# Stepwise mutation of a minibinder against a UspA domain protein

An arginine ends the target's chain, just past a strand that offers backbone hydrogen bonds to a partner. The target was a UspA domain-containing protein from Alicyclobacillaceae, and the binder was a 63-residue miniprotein. All structures and effects reported here came from computer prediction, not measurement.

Target sequence: MNHILYATDGSGASREAIPMIIDLLTRWTEANLTVLYVSTAYHDPLYAGSIPGVPTIAEPEYNEEIVTTIKKEIVGDAFSSFQARVNFQQRVGYPAAVICEFAKEQSADLIVMGSHGRGALDRLLIGSVSHGVLNRSHVPVLVVR

Starting binder: MKEYFTIEDLDNYINFIIYEGPNRFIVDFPEFGVTLYLYAVATPEERREIVRQFVEVFVARLQ

Structure prediction before any mutation:
Amino acid sequence: MNHILYATDGSGASREAIPMIIDLLTRWTEANLTVLYVSTAYHDPLYAGSIPGVPTIAEPEYNEEIVTTIKKEIVGDAFSSFQARVNFQQRVGYPAAVICEFAKEQSADLIVMGSHGRGALDRLLIGSVSHGVLNRSHVPVLVVR
Amino acid sequence: MKEYFTIEDLDNYINFIIYEGPNRFIVDFPEFGVTLYLYAVATPEERREIVRQFVEVFVARLQ
Repeated sequence: MNHILYATDGSGASREAIPMIIDLLTRWTEANLTVLYVSTAYHDPLYAGSIPGVPTIAEPEYNEEIVTTIKKEIVGDAFSSFQARVNFQQRVGYPAAVICEFAKEQSADLIVMGSHGRGALDRLLIGSVSHGVLNRSHVPVLVVR
Repeated sequence: MKEYFTIEDLDNYINFIIYEGPNRFIVDFPEFGVTLYLYAVATPEERREIVRQFVEVFVARLQ
């Protein structure tokens, strides 16, 4: 394995994958990690109003806060021991489609994602983004619970 | 449909379960809280080699 793609929205659930990724990078010393955040541009509350059942991205500052948090806490802190081997990328679009297209374009060997939720009630649940990636991917996908 | 692989390194037994479907292969590692999804574009030998690489990581965690 030479190029690992970690798709994250910065949430606590997605961060559960971090300890496993550290173990992968520790063992696979030639591997590089891309931390990918995909934001949606289709939900602008100032432009079109809210769509029921779909998360609203209220303002550009909200996305900037998520990106800043990922860069500081995930890339800069959790993966600090791997600095030169870790990079951050941001894309806009439908997350599952963008994740799989990014993996193809950048020749990723592995996609790593967290599952949706970790409670006893949710321990087998796979989130909608992860489910979409699993149905689209042509490269191995590791789902961490 | 279930299929069991025996990893050639018998000194470090890691339990996993493989589910083979028409389009993908699911390798569950319950002791480590992860599930690996492999796809039919890979040959059986390529899939075994990928699994072996993950088993090496998991063996290292136990030590």

Initially, the binder's third strand paired with target Val141, Val143 and Arg145. Its helix lay across target Met20, Leu24 and Trp28, with salt bridges to Asp23 and Arg27.

## Tyrosine for Phe54, arginine for Phe58

With tyrosine in place of Phe54 and arginine in place of Phe58, the binder was predicted to bind far less readily. These helix phenylalanines had covered hydrophobic target surface: Phe54 against Leu24, Trp28, Leu110 and Leu142, and Phe58 against Met20. The variant could not be placed reliably, perhaps because a hydroxyl and a charge are costly to bury there.

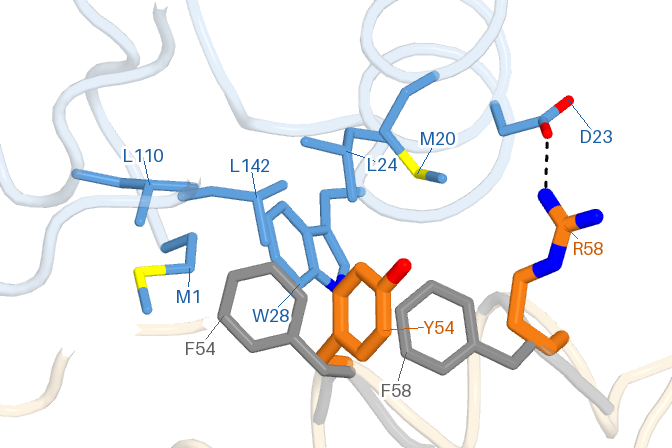
Tyrosine and arginine in place of Phe54 and Phe58 (old side chains gray, new orange), near target Met20, Leu24 and Trp28 (blue). The close-ups each come from a single predicted structure, whose polar contacts are dashed; a bond that most other predictions lack is treated as absent in the text.

## Valine for Leu36, tyrosine for Phe54

Valine in place of Leu36, with tyrosine in place of Phe54, left the predicted advantage with the starting design. Strand residue Val36 still touched target Leu142, but Tyr54 lost Leu24, and binder Ile50 and Gln53 let go of target Met1. The helix may have shifted to accommodate the hydroxyl.

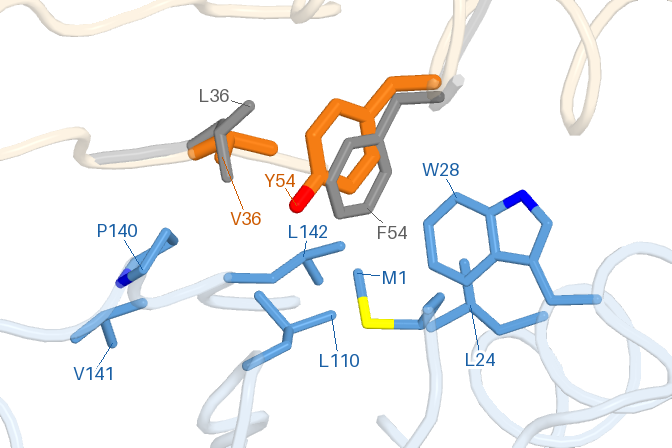
Valine in place of Leu36 and tyrosine in place of Phe54, near target Leu24, Trp28 and Leu142.

## Methionine for Tyr39, tyrosine for Arg61

When methionine was introduced in place of Tyr39 and tyrosine in place of Arg61, predicted binding declined. Met39, on the third strand, lost the hydrogen bond to the target Leu134 backbone and traded Ser137 for His138. Tyr61, on the helix, touched target Asp23 without the former salt bridge. Either mutation could have been responsible.

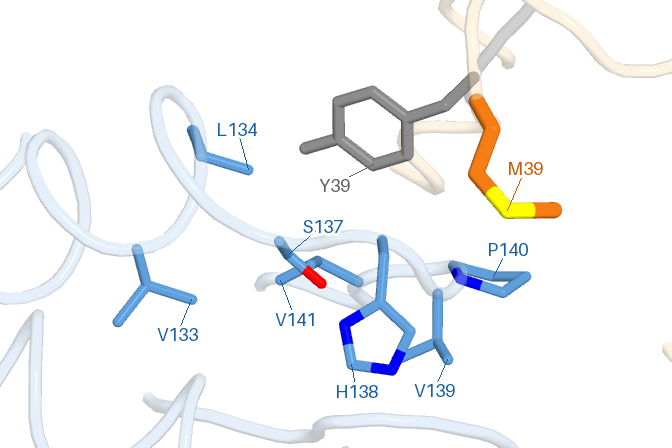
Methionine in place of Tyr39, near target Leu134, His138 and Val139.

## Proline for Ile50, methionine for Phe58

Carrying proline in place of Ile50 and methionine in place of Phe58, the modelled complex appeared far less stable. Met58 still reached target Met20, but both Ile50's packing and binder Gln53's hydrogen bond to target Met1 disappeared. Proline lacks a backbone NH and may have distorted the helix.

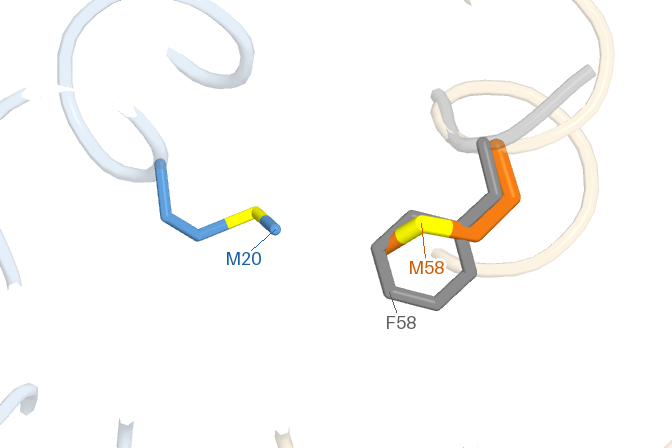
Methionine in place of Phe58, beside target Met20.

## Isoleucine for Leu36, proline for Ile50

Isoleucine in place of Leu36, with proline in place of Ile50, appeared to impair predicted binding. Ile36 kept target Leu142, but the Met1 contacts vanished again. Binder Phe54 and Phe58 gained neighbours while Gln53 left target Trp28, suggesting that the helix had resettled less favorably.

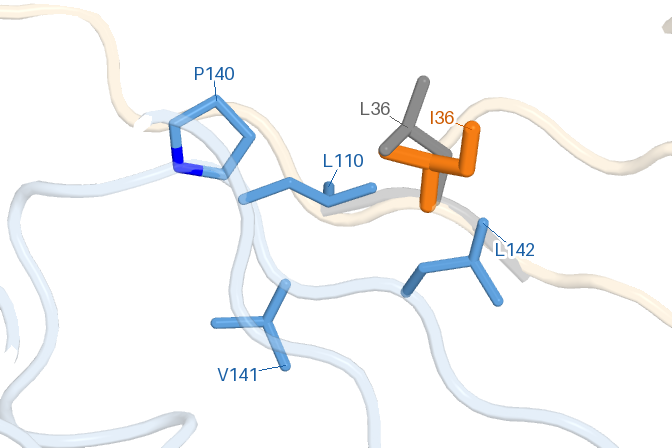
Isoleucine in place of Leu36, near target Pro140 and Leu142.

## Arginine for Gly33, valine for Arg61

Given arginine in place of Gly33 and valine in place of Arg61, the binder was expected to bind about as before. Arg33 preserved strand pairing with target Arg145, adding packing and a hydrogen bond to its backbone. Val61 touched target Asp23 without a salt bridge. The effects may have cancelled, or both been small. The starting design was retained.

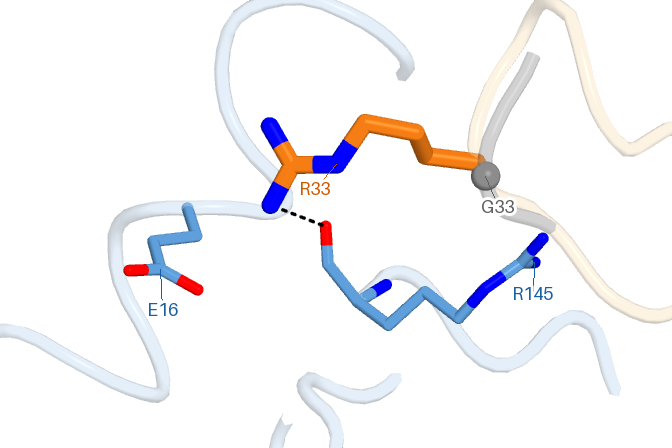
Arginine in place of Gly33, near target Glu16 and Arg145.

## Valine for Asp28, leucine for Tyr37

Against valine in place of Asp28 and leucine in place of Tyr37, the starting design held a large predicted advantage. The second strand's salt bridge to target Arg145 disappeared, as did binder Thr35's hydrogen bond to it. Leu37 kept its strand pairing and target Leu134 but lost Val143. Both charge pairing and aromatic coverage plausibly mattered.

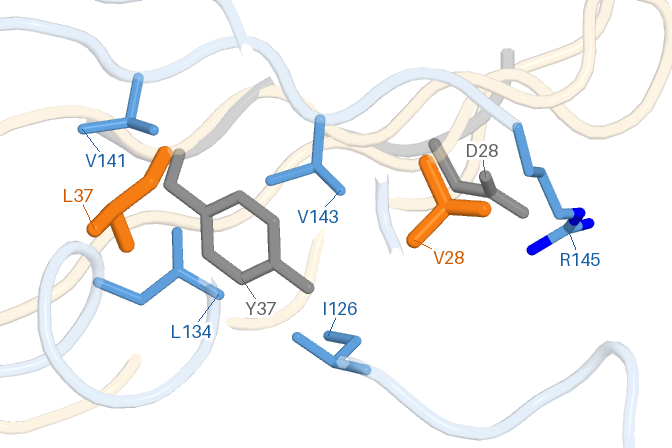
Valine in place of Asp28 and leucine in place of Tyr37, near target Leu134, Val143 and Arg145.

## Methionine for Arg24, alanine for Leu36

With methionine in place of Arg24 and alanine in place of Leu36, predicted binding fell. Met24, on the second strand, lost the hydrogen bond to target Asn135. Ala36 only grazed target Val141 and Leu142, probably leaving a gap that new contacts from binder Ala40 and Val41 did not offset.

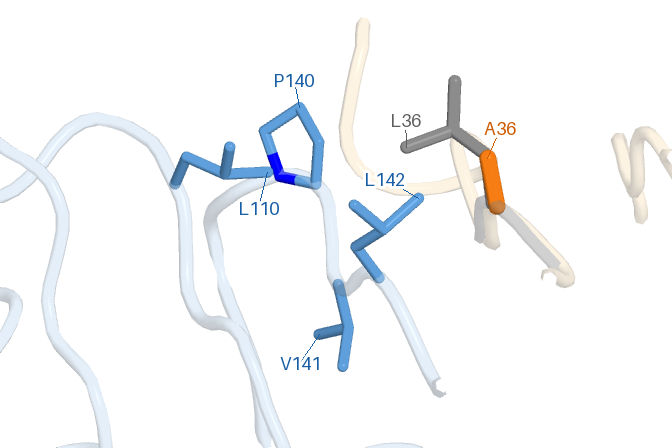
Alanine in place of Leu36, near target Val141 and Leu142.

## Leucine for Phe32, alanine for Val57

The modelled complex carrying leucine in place of Phe32 and alanine in place of Val57 appeared less stable. Loop position 32 merely brushed target Met20 with either residue. On the helix, Ala57 kept target Arg27 and Trp28 but lost Asp23 and Leu24, making reduced packing the likelier explanation.

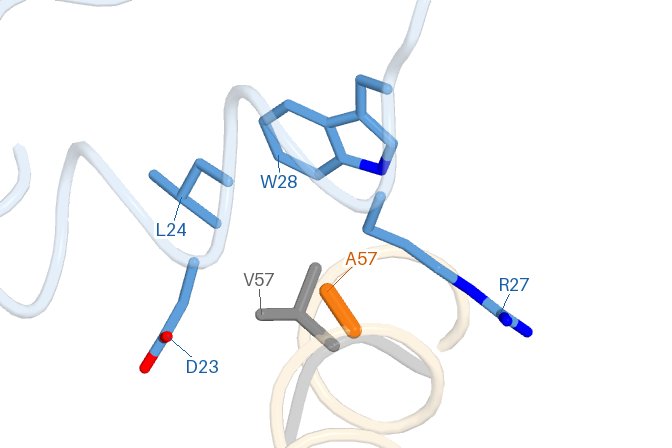
Alanine in place of Val57, near target Asp23, Leu24, Arg27 and Trp28.

## Phenylalanine for Thr35, isoleucine for Phe54

Phenylalanine in place of Thr35, with isoleucine in place of Phe54, appeared to impair predicted binding severely. No dependable arrangement emerged. Phenylalanine cannot reproduce Thr35's side-chain hydrogen bond to target Arg145, and isoleucine might underfill the space Phe54 occupied.

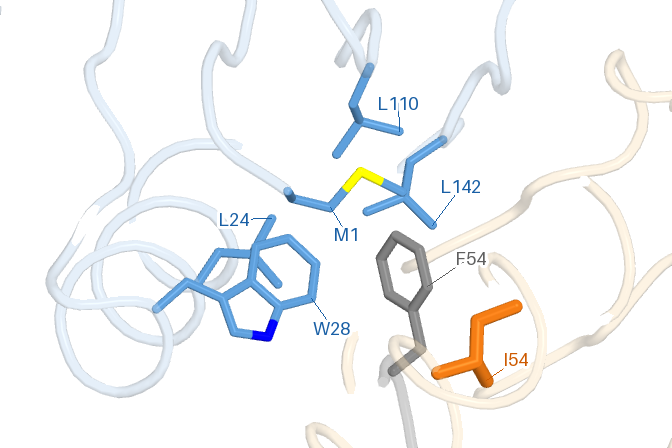
Isoleucine in place of Phe54, overlaid on the earlier design's pose, near target Leu24, Trp28, Leu110 and Leu142.

## Arginine for Asn23, leucine for Arg61

With arginine in place of Asn23 and leucine in place of Arg61, the binder was predicted to bind more readily. Loop residue Asn23 had made no lasting contact, whereas the longer arginine hydrogen-bonded to the target Ser137 backbone. Leu61 packed against target Asp23, and binder Ala60 gained target Arg27. The former salt bridge thus seemed dispensable, although the credit could not be divided. This variant became the best design so far.

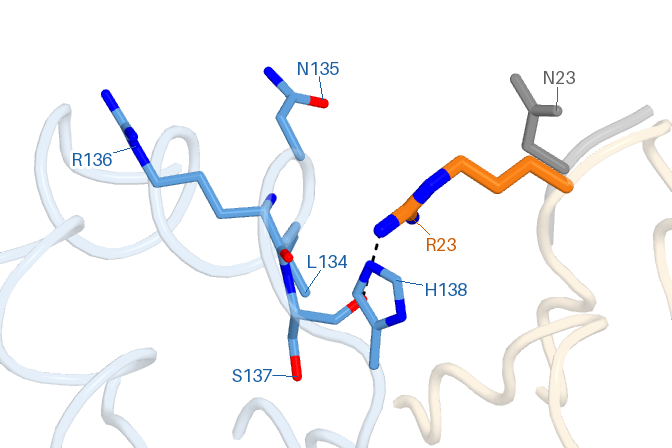
Arginine in place of Asn23, near target Asn135 and Ser137.

## Lysine for Val57, isoleucine for Phe58

Lysine in place of Val57, with isoleucine in place of Phe58, left a large predicted advantage to the best design so far. Lys57 and binder Phe54 both lost target Leu24, Ile58 lost Met20, and the Met1 contacts went too. A positive charge beside target Arg27 and a smaller side chain at 58 may have unseated the helix.

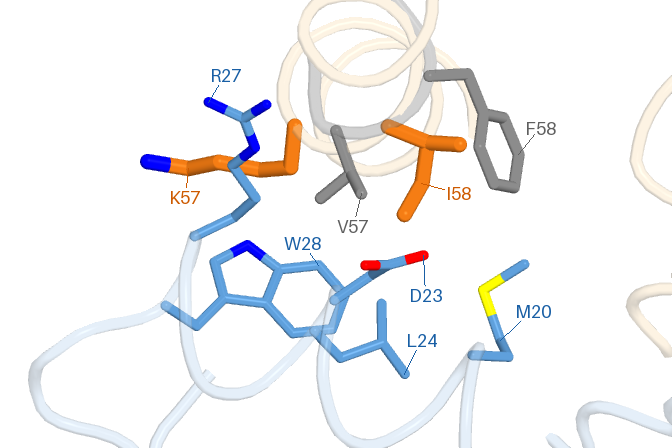
Lysine in place of Val57 and isoleucine in place of Phe58, near target Met20, Leu24 and Arg27.

## Histidine for Phe29, phenylalanine for Tyr39

When histidine was introduced in place of Phe29 and phenylalanine in place of Tyr39, predicted binding declined sharply. Position 29, on the second strand, still only skimmed target Arg145. Phe39 lost the Leu134 hydrogen bond and packing with target His138, Val139 and Val141, while binder Arg23 released Ser137. His29 might also have disturbed the binder's fold.

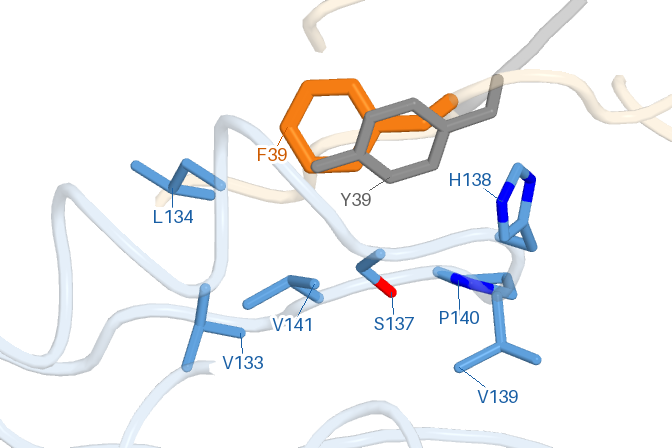
Phenylalanine in place of Tyr39, near target Leu134, Ser137 and Val139.

## Tyrosine for Val34, leucine for Val41

Carrying tyrosine in place of Val34 and leucine in place of Val41, the modelled complex appeared much less stable. Strand residue Tyr34 kept target Met20 and Val144 but lost Leu142, perhaps being too bulky to sit between them. Loop residue Leu41 left target His138, and binder Arg23 lost its hydrogen bond.

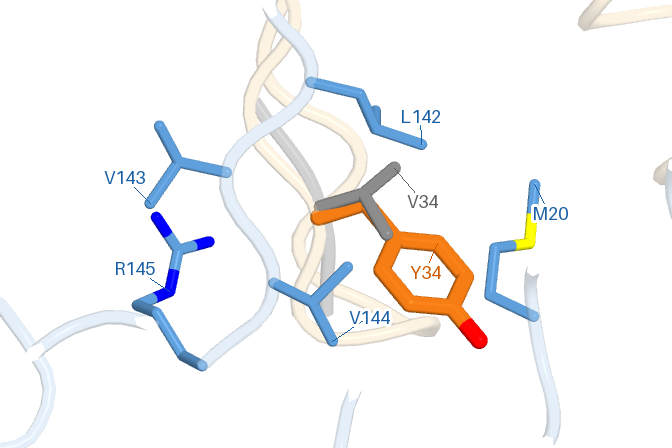
Tyrosine in place of Val34, near target Met20, Leu142 and Val144.

## Threonine for Arg24, isoleucine for Tyr39

Threonine in place of Arg24, with isoleucine in place of Tyr39, appeared to have little effect on predicted binding. Hydrogen bonds to target Leu134, Asn135 and Ser137 were lost, while binder Ala40 and Val41 gained target His138 and Pro140. Ile39 touched the same residues as Phe39 had, so its contacts did not explain the milder outcome. These mutations were not kept.

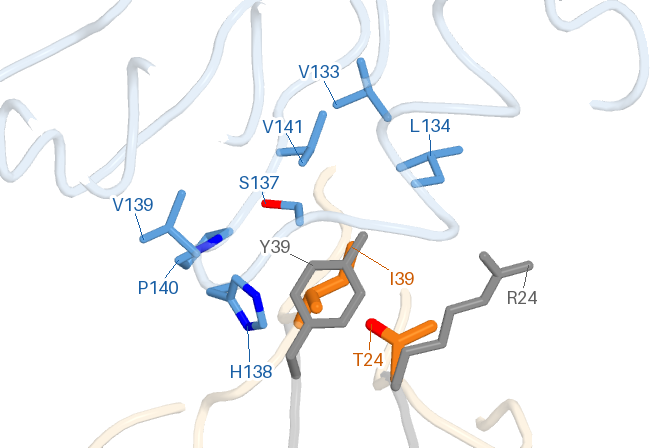
Threonine in place of Arg24 and isoleucine in place of Tyr39, near target Leu134 and Ser137.

## Asparagine for Thr35, aspartate for Glu56

With asparagine in place of Thr35 and aspartate in place of Glu56, the binder was predicted to bind more readily. Asn35 preserved the hydrogen bonds to target Val143 and Arg145, and helix residue Asp56, like Glu56 in the best design so far, hardly reached target Arg27. Binder Tyr37 gained packing with target Val141, but the contacts explained little of the improvement. Both mutations were kept.

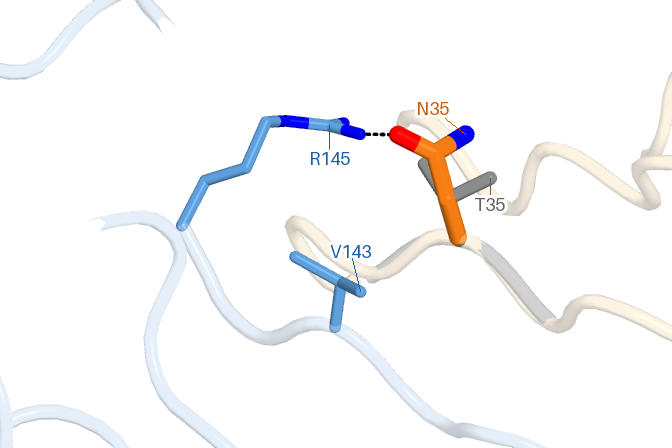
Asparagine in place of Thr35, near target Val143 and Arg145.

## The resulting design

That step gave the best design overall, carrying Arg23, Asn35, Asp56 and Leu61. It outranked the start, and its interface was predicted with confidence.

Final binder: MKEYFTIEDLDNYINFIIYEGPRRFIVDFPEFGVNLYLYAVATPEERREIVRQFVDVFVALLQ

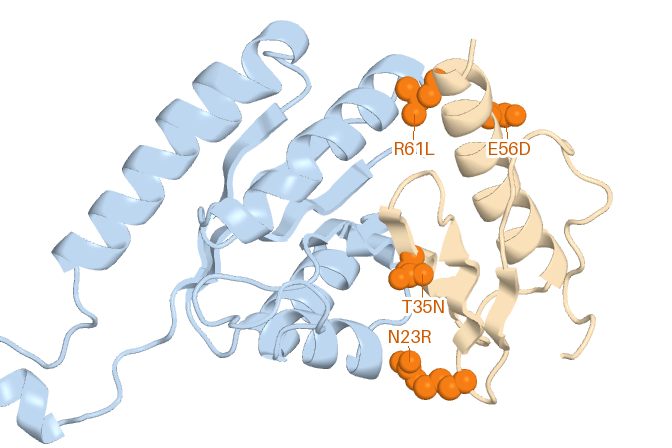
The final complex, with the target pale blue, the binder pale orange and the mutated side chains as orange spheres.

## What the predictions favor

Because mutations came in pairs, preferences at single positions remained inferences. The predictions favored a binder strand paired with target Val141 to Arg145, with compact Val34 and medium-sized Leu36 over Leu142, and aromatic Tyr37 over Leu134 and Val143. Target Arg145 was best met by acidic Asp28 and a small polar residue at 35.

On the binder helix, they favored Ile50, Phe54, Val57 and Phe58 across the largely hydrophobic patch from target Met1 to Met20, Leu24 and Trp28. Position 61 tolerated aliphatic residues without a salt bridge. Binder Arg23, Arg24 and Tyr39 supplied hydrogen bonds around target Leu134 to Ser137, although one variant held level without them.

The changes to avoid were those that accompanied predicted losses: proline at 50, polar or smaller side chains at 54, 57 and 58, bulk at 34 or 35, shrinkage at 36 or 37, and removal of the charge at 28.